Engineer: The site on this DUF4440 domain-containing protein from Nostoc mixes hydrophobic side chains with acids, bases and exposed backbone. How does a minibinder cover the greasy parts without stranding the polar groups among them?

Target sequence: MEITLIEQLEERLRQAMLKNDVSTLEELIANDLVFTTHTGELIDKQTDLEAHRSPIQKLVLLQAQQQRVQLYGNTAVVTVKMEVAGTLEGKAFAGIYRYTRVWASQPQENWQVVAGHVSEVL

Starting binder: MTEKEFKEVMELLKELFRLIRNVGKRKEAIKVLRKIRKILKKSKGGKNEKIARKILHKAEKELFMSFIIN

In silico complex, binder last:
């Protein structure tokens, strides 16, 4: 039941990332988010949302593989391998990355992403 | 590629990598990237240009991923 909910939320998140749907991202991401980037930098919710507002990048592929959901009471840990392709100022790039995300059930509210990490799969 | 051009590009690449590792400085990183591309457009080829372009591609890929964080 809750695993299916987390899988649906992950799909909403994936679509929002692909479309740069900042309104949906703002709904799904907790205000106290901590995200570790592919270079090891810690960023917050505002910085995450601003990346998706930038007009110089565009995703054309964001495909999930090997997604796993584990529940621990009011938290869920998700790992997923993402095939990523897109452009930066019109130049094409592609890679495979693994995300780890932590979802938490907020009091009287829906689940939100509270933490995440992405690393490149070489 | 002249030795002067190569030296300038290598210094700009050092700066670019430093800026990429700070997501709040992505606009500054793009400005440096454009400066490197401008020099490479005028360059007349050669071994040093191939080296510079390979390093630039690595930096560009890292910068692309700084936009794909959640």
């Amino acid at each position: 039941m809750e695993i299916t909910l987390i899988e649906q939320l992950e799909e909403r998140l994936r679509q929002a990332m692909l479309k740069n749907d900042v309104s949906t991202l703002e709904e799904l991401i907790a205000n106290d988010l901590v995200f570790t980037t592919h270079t090891g930098e810690l960023i917050d919710k505002q910085t995450d949302l601003e990346a998706h507002r930038s007009p110089i990048q565009k995703l054309v592929l964001l495909q999930a593989q090997q997604q796993r959901v584990q529940l621990y009471g009011n938290t869920a840990v998700v790992t997923v391998k993402m095939e990523v392709a897109g452009t930066l100022e019109g130049k094409a790039f592609a890679g495979i990355y693994r995300y780890t995300r932590v979802w938490a059930s907020q009091p009287q509210e829906n689940w939100q992403v509270v933490a995440g990490h992405v690393s490149e799969v070489l | 590629m002249t030795e002067k051009e190569f030296k300038e590009v290598m210094e700009l690449l050092k700066e670019l990598f430093r800026l990429i590792r700070n997501v709040g400085k992505r606009k500054e990183a793009i400005k440096v990237l454009r400066k490197i591309r401008k020099i490479l457009k005028k360059s007349k080829g050669g071994k040093n240009e191939k080296i510079a372009r390979k390093i630039l591609h690595k930096a560009e890929k890292e910068l692309f991923m700084s936009f794909i964080i959640n």

Analyst: We can ask that of each mutant in turn, comparing it with the baseline, the best design so far. None of these binders has been made or assayed, so every structure and outcome is a prediction. At the start, the binder's third helix and tail make most of the contacts, with help from the second helix and the first loop.

Engineer: What do the binder substitutions E60Q, E62N and N70M do?

Analyst: Predicted affinity holds about level, so the baseline stays. Gln60 gives up the salt bridge to target Lys91, while Asn62 adds a hydrogen bond to target His38. At the tail's tip, Met70 trades a hydrogen bond with target Asp48 for packing against the target's Leu13, Met17 and Ile29. The gains and losses may cancel.

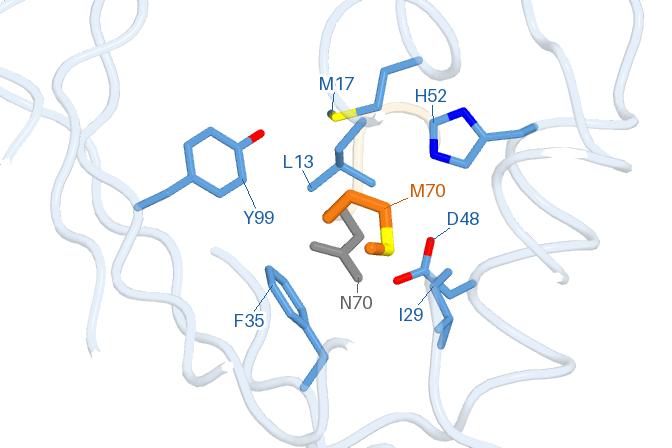
N70M near target Leu13, Met17, Ile29 and Asp48, with the old side chain gray, the new one orange and target residues blue. Here and below, any dashes link polar atoms that lie close in one sampled model; the text follows the consensus of the predictions, so the two can differ.

Engineer: How about R21N, L63R and N70D?

Analyst: Predicted affinity falls sharply. Asp70 hydrogen-bonds to target His52, but it puts a negative charge beside target Asp48, where neutral asparagine could donate a hydrogen bond. That repulsion is a plausible cost. Asn21 still touches target Thr39, and Arg63 forms a salt bridge with target Glu89 as binder Arg34 loses its own.

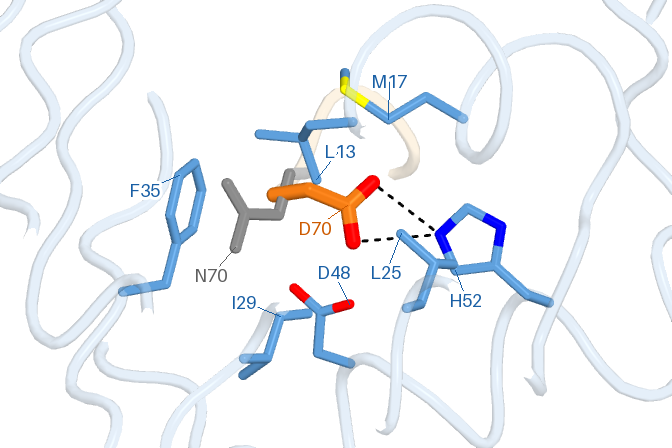
N70D among target Met17, Phe35, Asp48 and His52.

Engineer: What happens with R26Q and F64V?

Analyst: There is a large fall in predicted affinity. In the third helix, Phe64 lies against the target's Val84, Gly86, Thr87, Leu88 and Phe93. Valine reaches only Leu88 and Phe93, probably leaving a hydrophobic hollow underfilled. Gln26 also draws away from target Ala51, so the loss may be shared.

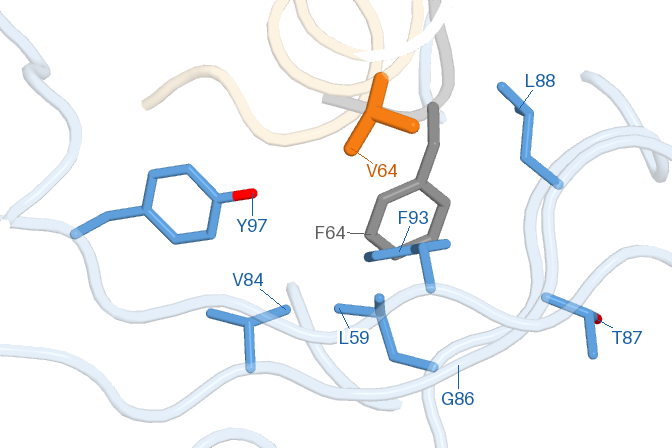
F64V beside target Val84, Gly86, Leu88 and Phe93.

Engineer: And K61Q, E62F and I68D together?

Analyst: Predicted affinity falls. Gln61 exchanges the salt bridge to target Glu120 for a hydrogen bond to target Tyr97, and Phe62 packs against the target's His38 and Thr39. Asp68 keeps isoleucine's contacts but places a carboxylate against target Leu59. Shedding water from that charge is likely costly, as may be losing the salt bridge.

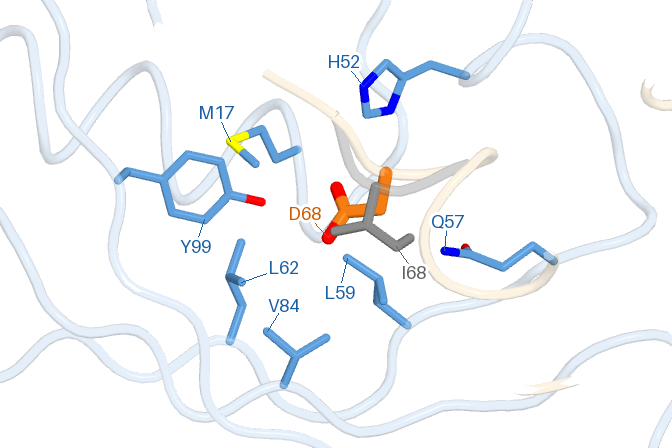
I68D near target Leu59, Val84 and Tyr99.

Engineer: What about I68L and I69S in the tail?

Analyst: Predicted affinity rises, and this mutant becomes the baseline. Leu68 keeps the backbone hydrogen bond to target Tyr99 and packs against target Tyr97 instead of Leu59. Ile69 pressed a hydrocarbon against target Asp48, whereas Ser69 hydrogen-bonds to it and still touches target Phe35. Giving that acid a polar partner may help, though the two substitutions can't be separated.

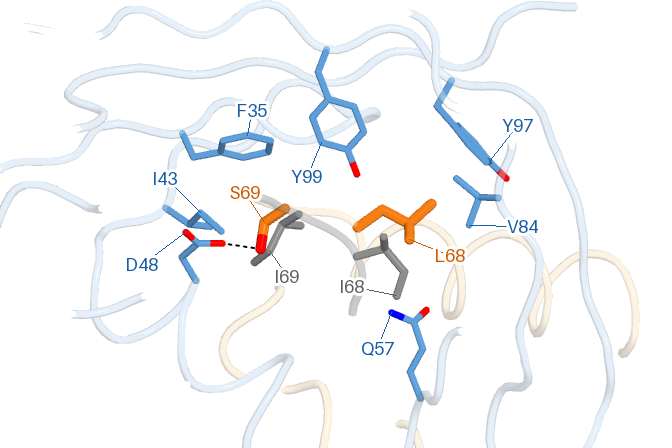
I68L and I69S with target Phe35, Asp48, Tyr97 and Tyr99.

Engineer: On that baseline, how do R34Y, E60D and L68G fare?

Analyst: Predicted affinity falls steeply, and the binder's placement is too uncertain to read new contacts from. In the baseline, Arg34 pairs with target Glu89, Glu60 pairs with target Lys91, and Leu68 rests on target Tyr97. Tyrosine removes a charge, aspartate shortens the reach, and glycine removes a side chain while loosening the tail. Any of these could matter.

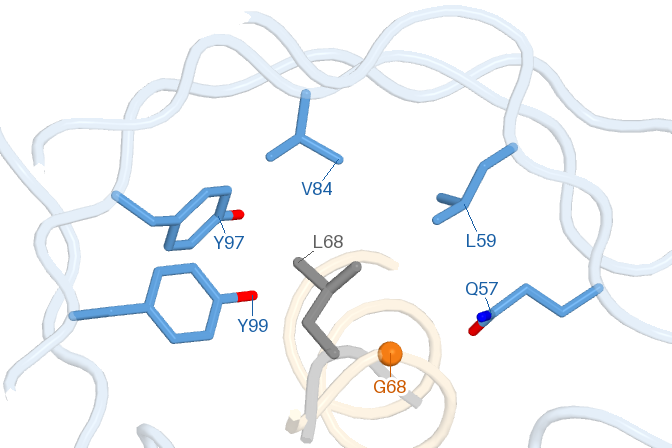
L68G near target Leu59, Val84 and Tyr97.

Engineer: What comes of I30V, L63F and M65A?

Analyst: This mutant raises predicted affinity, and all three substitutions carry forward. Leu63 touched only target Leu88, while the larger Phe63 spans Leu88 and Ile56, plausibly covering that hydrophobic patch better. Val30 keeps its contacts with the target's Ile56 and Glu89. Ala65 still meets the target's His38 and Tyr97 but no longer Glu120, so methionine's length looks dispensable.

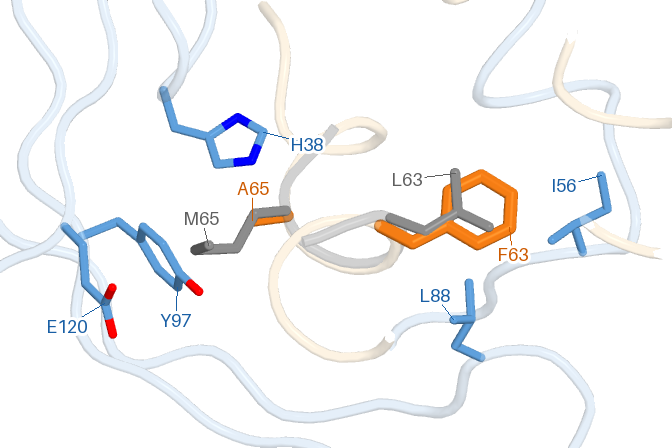
L63F and M65A with target His38, Ile56, Leu88 and Tyr97.

Engineer: Suppose the binder takes R26V, R37Y and H57I.

Analyst: Predicted affinity falls a long way. In the second helix, Arg37 hydrogen-bonds to the backbone of the target's Leu88 and Glu89, whereas Tyr37 loses those bonds and only grazes target Lys91. Ile57 retains little of histidine's packing on target Phe93, and position 26 is marginal before and after. The binder seems to lose its hold around this target loop.

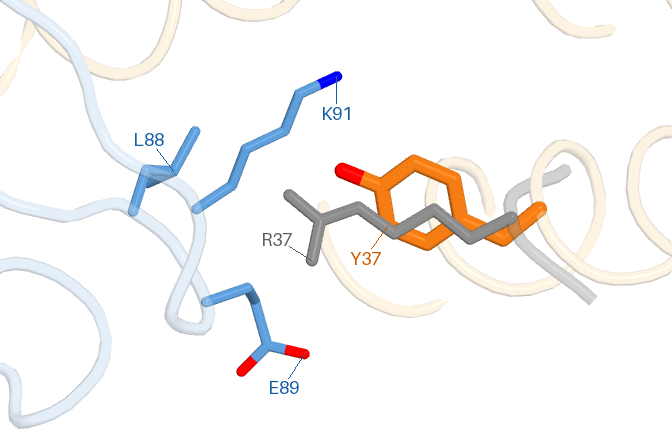
R37Y beside target Leu88, Glu89 and Lys91.

Engineer: How do E62K and S66E compare with the baseline?

Analyst: They lower predicted affinity. Lys62 keeps the backbone hydrogen bond to target His38 but loses touch with target Thr39. Glu66 hydrogen-bonds to both, where serine only brushed His38. The contacts don't readily explain the fall, although new hydrogen bonds need not repay the cost of taking a charge out of water.

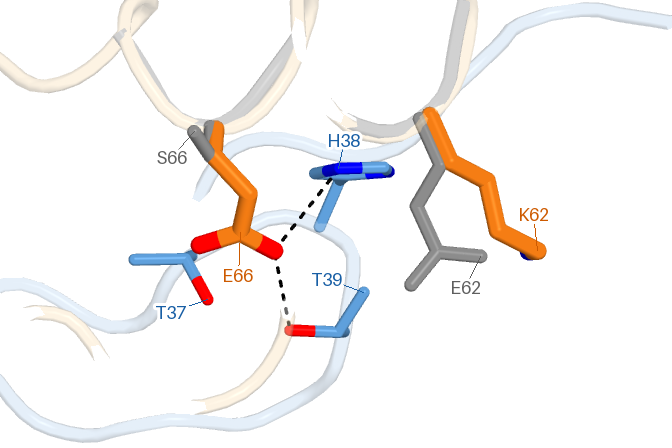
E62K and S66E next to target Thr37, His38 and Thr39.

Engineer: What is the effect of V23A, G24K and A65G?

Analyst: Predicted affinity rises, giving a new baseline with all three. In the first loop, Ala23 gives up valine's packing on the target's Glu41, Ile43 and Thr47 but makes a backbone hydrogen bond to Glu41. Lys24 only skims target Thr47, and Gly65 hardly meets the target. Binder Ser66 gains a backbone hydrogen bond to target His38, though Leu68 loses its bond to target Tyr99. Smaller side chains may let the backbone settle closer, but the contacts leave that uncertain.

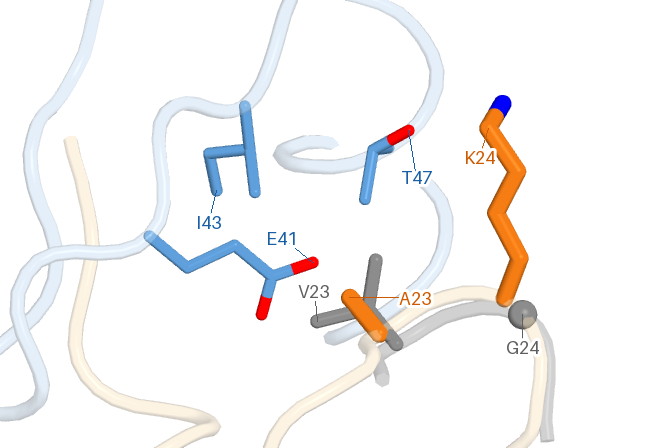
V23A and G24K near target Glu41, Ile43 and Thr47.

Engineer: Where do F64Y, L68M and N70H leave it?

Analyst: With a large fall in predicted affinity. Tyr64 hydrogen-bonds to the backbone of target Gly86, but loses the contact with target Leu59 and the backbone bond to target Gln57. Its hydroxyl may sit poorly in a hollow that suits phenylalanine. Met68 keeps leucine's packing and restores the bond to target Tyr99. His70 retains hydrogen bonds to the target's Asp48 and His52 but loses the backbone bonds to its Asp48 and Arg101.

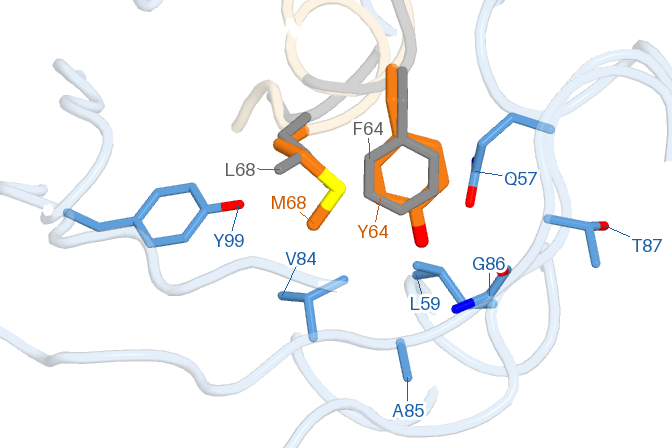
F64Y and L68M with target Gln57, Leu59, Val84 and Gly86.

Engineer: What if the tail carries L68I and S69F?

Analyst: Predicted affinity falls. Phe69 touches more of the target, adding Thr37, Ile43 and Ala51, but it replaces serine's hydrogen bond to target Asp48 with a nonpolar ring. Ile68 regains the backbone bond to target Tyr99 and loses target Leu59. The extra packing may not make up for depriving the acid of a partner.

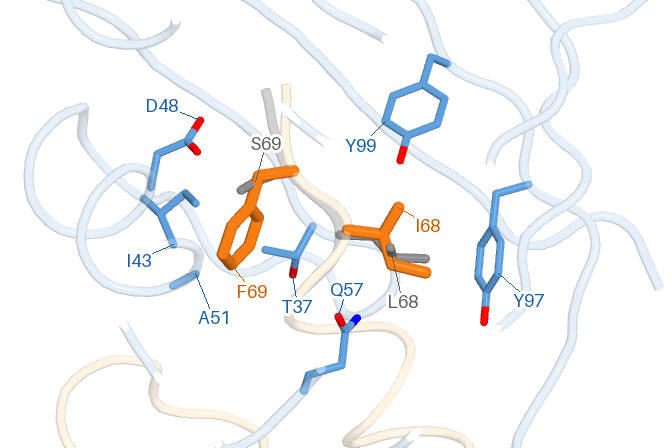
L68I and S69F among target Ile43, Asp48, Ala51 and Tyr97.

Engineer: How does the mutant with R21Y, R37K and F67Y do?

Analyst: Its predicted affinity falls. Tyr67 keeps phenylalanine's contacts with the target's Ala51, Ile56, Gln57 and Leu88, with no evident partner for its hydroxyl, and Tyr21 picks up target Thr39. Lys37 preserves the charge but loses the hydrogen bonds to the backbone of the target's Leu88 and Glu89. That suggests arginine's reach and forked tip matter there.

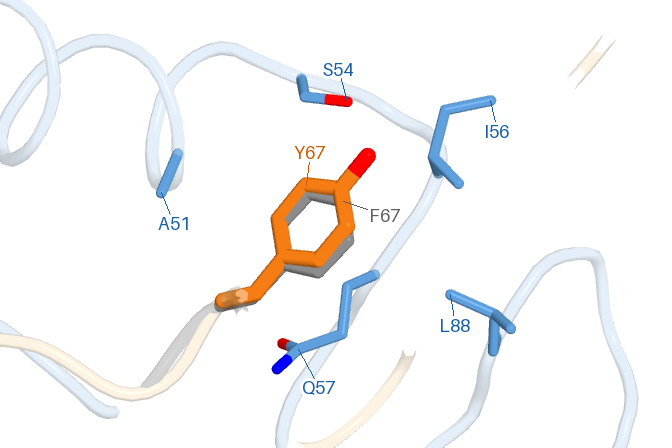
F67Y against target Ala51, Ile56, Gln57 and Leu88.

Engineer: And R37E, F64W and S66E?

Analyst: Here predicted affinity falls sharply. Glu37 swaps those same backbone bonds for a salt bridge to target Lys91. Trp64 spreads onto the target's Ala85, Ala94 and Tyr97 but loses Leu59, Thr87 and the backbone bond to Gln57, perhaps because it is too big to sit as phenylalanine does. Glu66 hydrogen-bonds to the target's Thr37 and Thr39, yet brings its charge close to target Glu41.

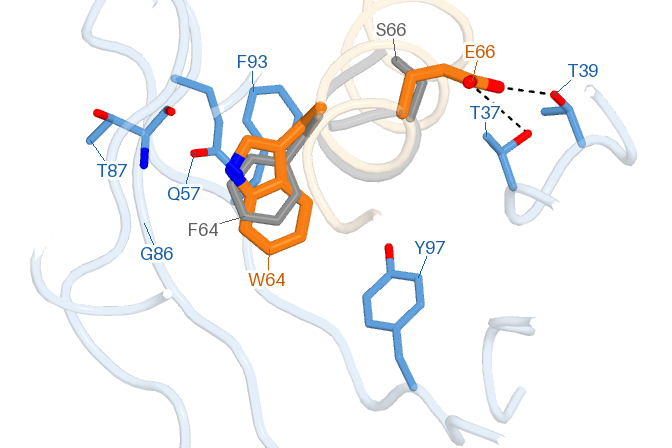
F64W and S66E with target Thr37, Thr39, Gly86 and Phe93.

Engineer: What do R37K, F67M and S69L give?

Analyst: A fall in predicted affinity. Lys37 again makes only glancing contact with target Glu89. Met67 gains a backbone hydrogen bond to target Gln57 as binder Phe64 loses one, and it misses target Ala51. Leu69 adds packing on target Ile43 and a backbone bond to target Tyr99, but cannot hydrogen-bond to target Asp48 through its side chain. That fits a preference for serine, without isolating it.

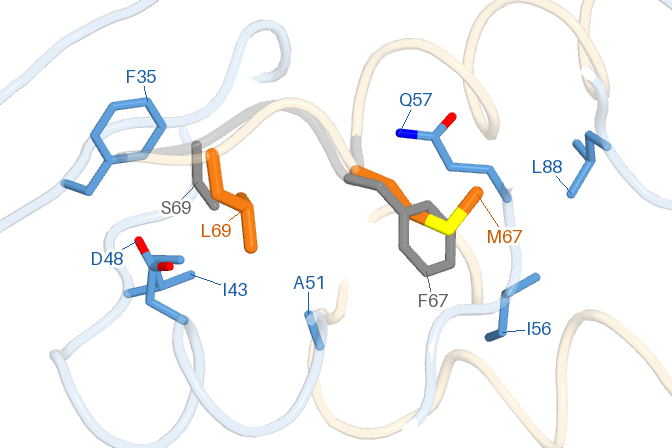
F67M and S69L near target Ile43, Asp48, Ala51 and Ile56.

Engineer: In the first loop, what about N22Y and A23Y?

Analyst: Predicted affinity falls heavily. Tyr22, like asparagine, scarcely reaches target Glu41. Tyr23 keeps the backbone bond to that residue and adds packing on the target's Ile43, Thr47 and Ala51. Elsewhere, binder His57, Glu62 and Phe63 each lose a contact, so the bulkier loop may push the third helix out of position.

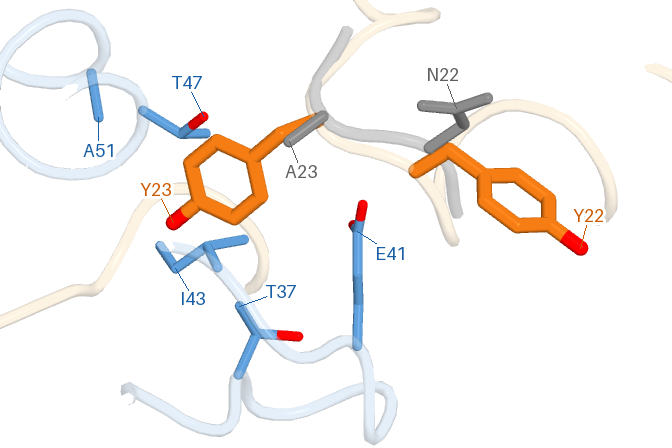
N22Y and A23Y beside target Glu41, Ile43, Thr47 and Ala51.

Engineer: What follows from R21H, F67H and N70K?

Analyst: Predicted affinity falls. His21 touches target Thr39, and Lys70 forms a salt bridge with target Asp48, although it also runs among the target's hydrophobic Leu13, Met17, Leu25 and Ile29. His67 keeps only target Gln57, abandoning Ala51, Ile56 and Leu88. That lost packing, or the cost of burying lysine, could outweigh the salt bridge.

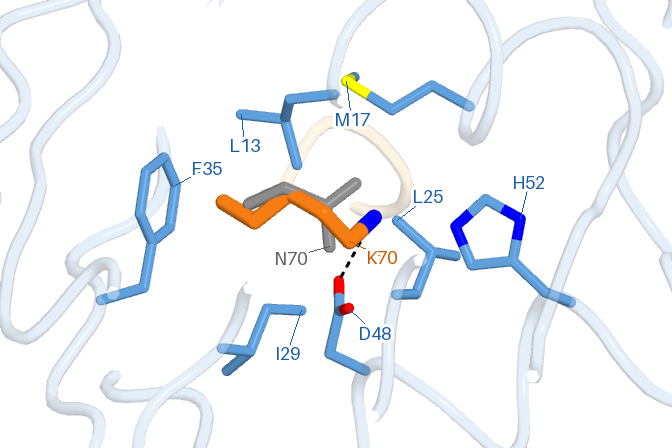
N70K among target Leu13, Met17, Ile29 and Asp48.

Engineer: Which design comes out best overall?

Analyst: The baseline carrying V23A, G24K, I30V, L63F, M65G, I68L and I69S. Its predicted affinity is far above that of the starting binder, and its interface is modelled with confidence.

Final binder: MTEKEFKEVMELLKELFRLIRNAKKRKEAVKVLRKIRKILKKSKGGKNEKIARKILHKAEKEFFGSFLSN

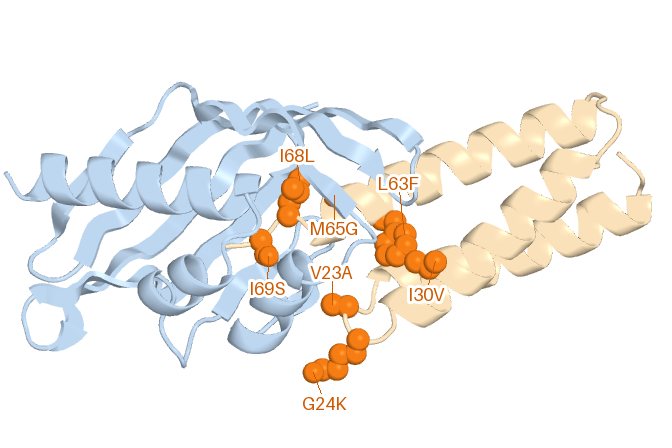
The whole final complex, with the target pale blue, the binder pale orange and side chains that differ from the start as orange spheres.

Engineer: So what does this target want from a binder?

Analyst: Every mutant combines substitutions, so these preferences are inferences. The predictions favor a hydrophobic center, with binder Phe64 against the target's Leu59, Val84, Leu88 and Phe93, binder Phe63 and Phe67 over target Ile56 and Leu88, and binder Leu68 on target Tyr97. At the tail's tip, they favor neutral hydrogen-bonding partners for target Asp48, namely Ser69 and Asn70, though methionine at 70 appears tolerable.

Around the edge, they favor binder Arg37 bonding to the backbone of target Leu88 and Glu89, with salt bridges from binder Arg34, Glu60 and Lys61 to target Glu89, Lys91 and Glu120, respectively. Small residues seem to suit binder positions 23, 65 and 66.

The predictions argue against resizing Phe64, replacing Arg37 or Phe67, putting acids at 66, 68 or 70, and adding bulk at 23 or 69. At this site, a side chain that touches more of the target often comes with lower predicted affinity.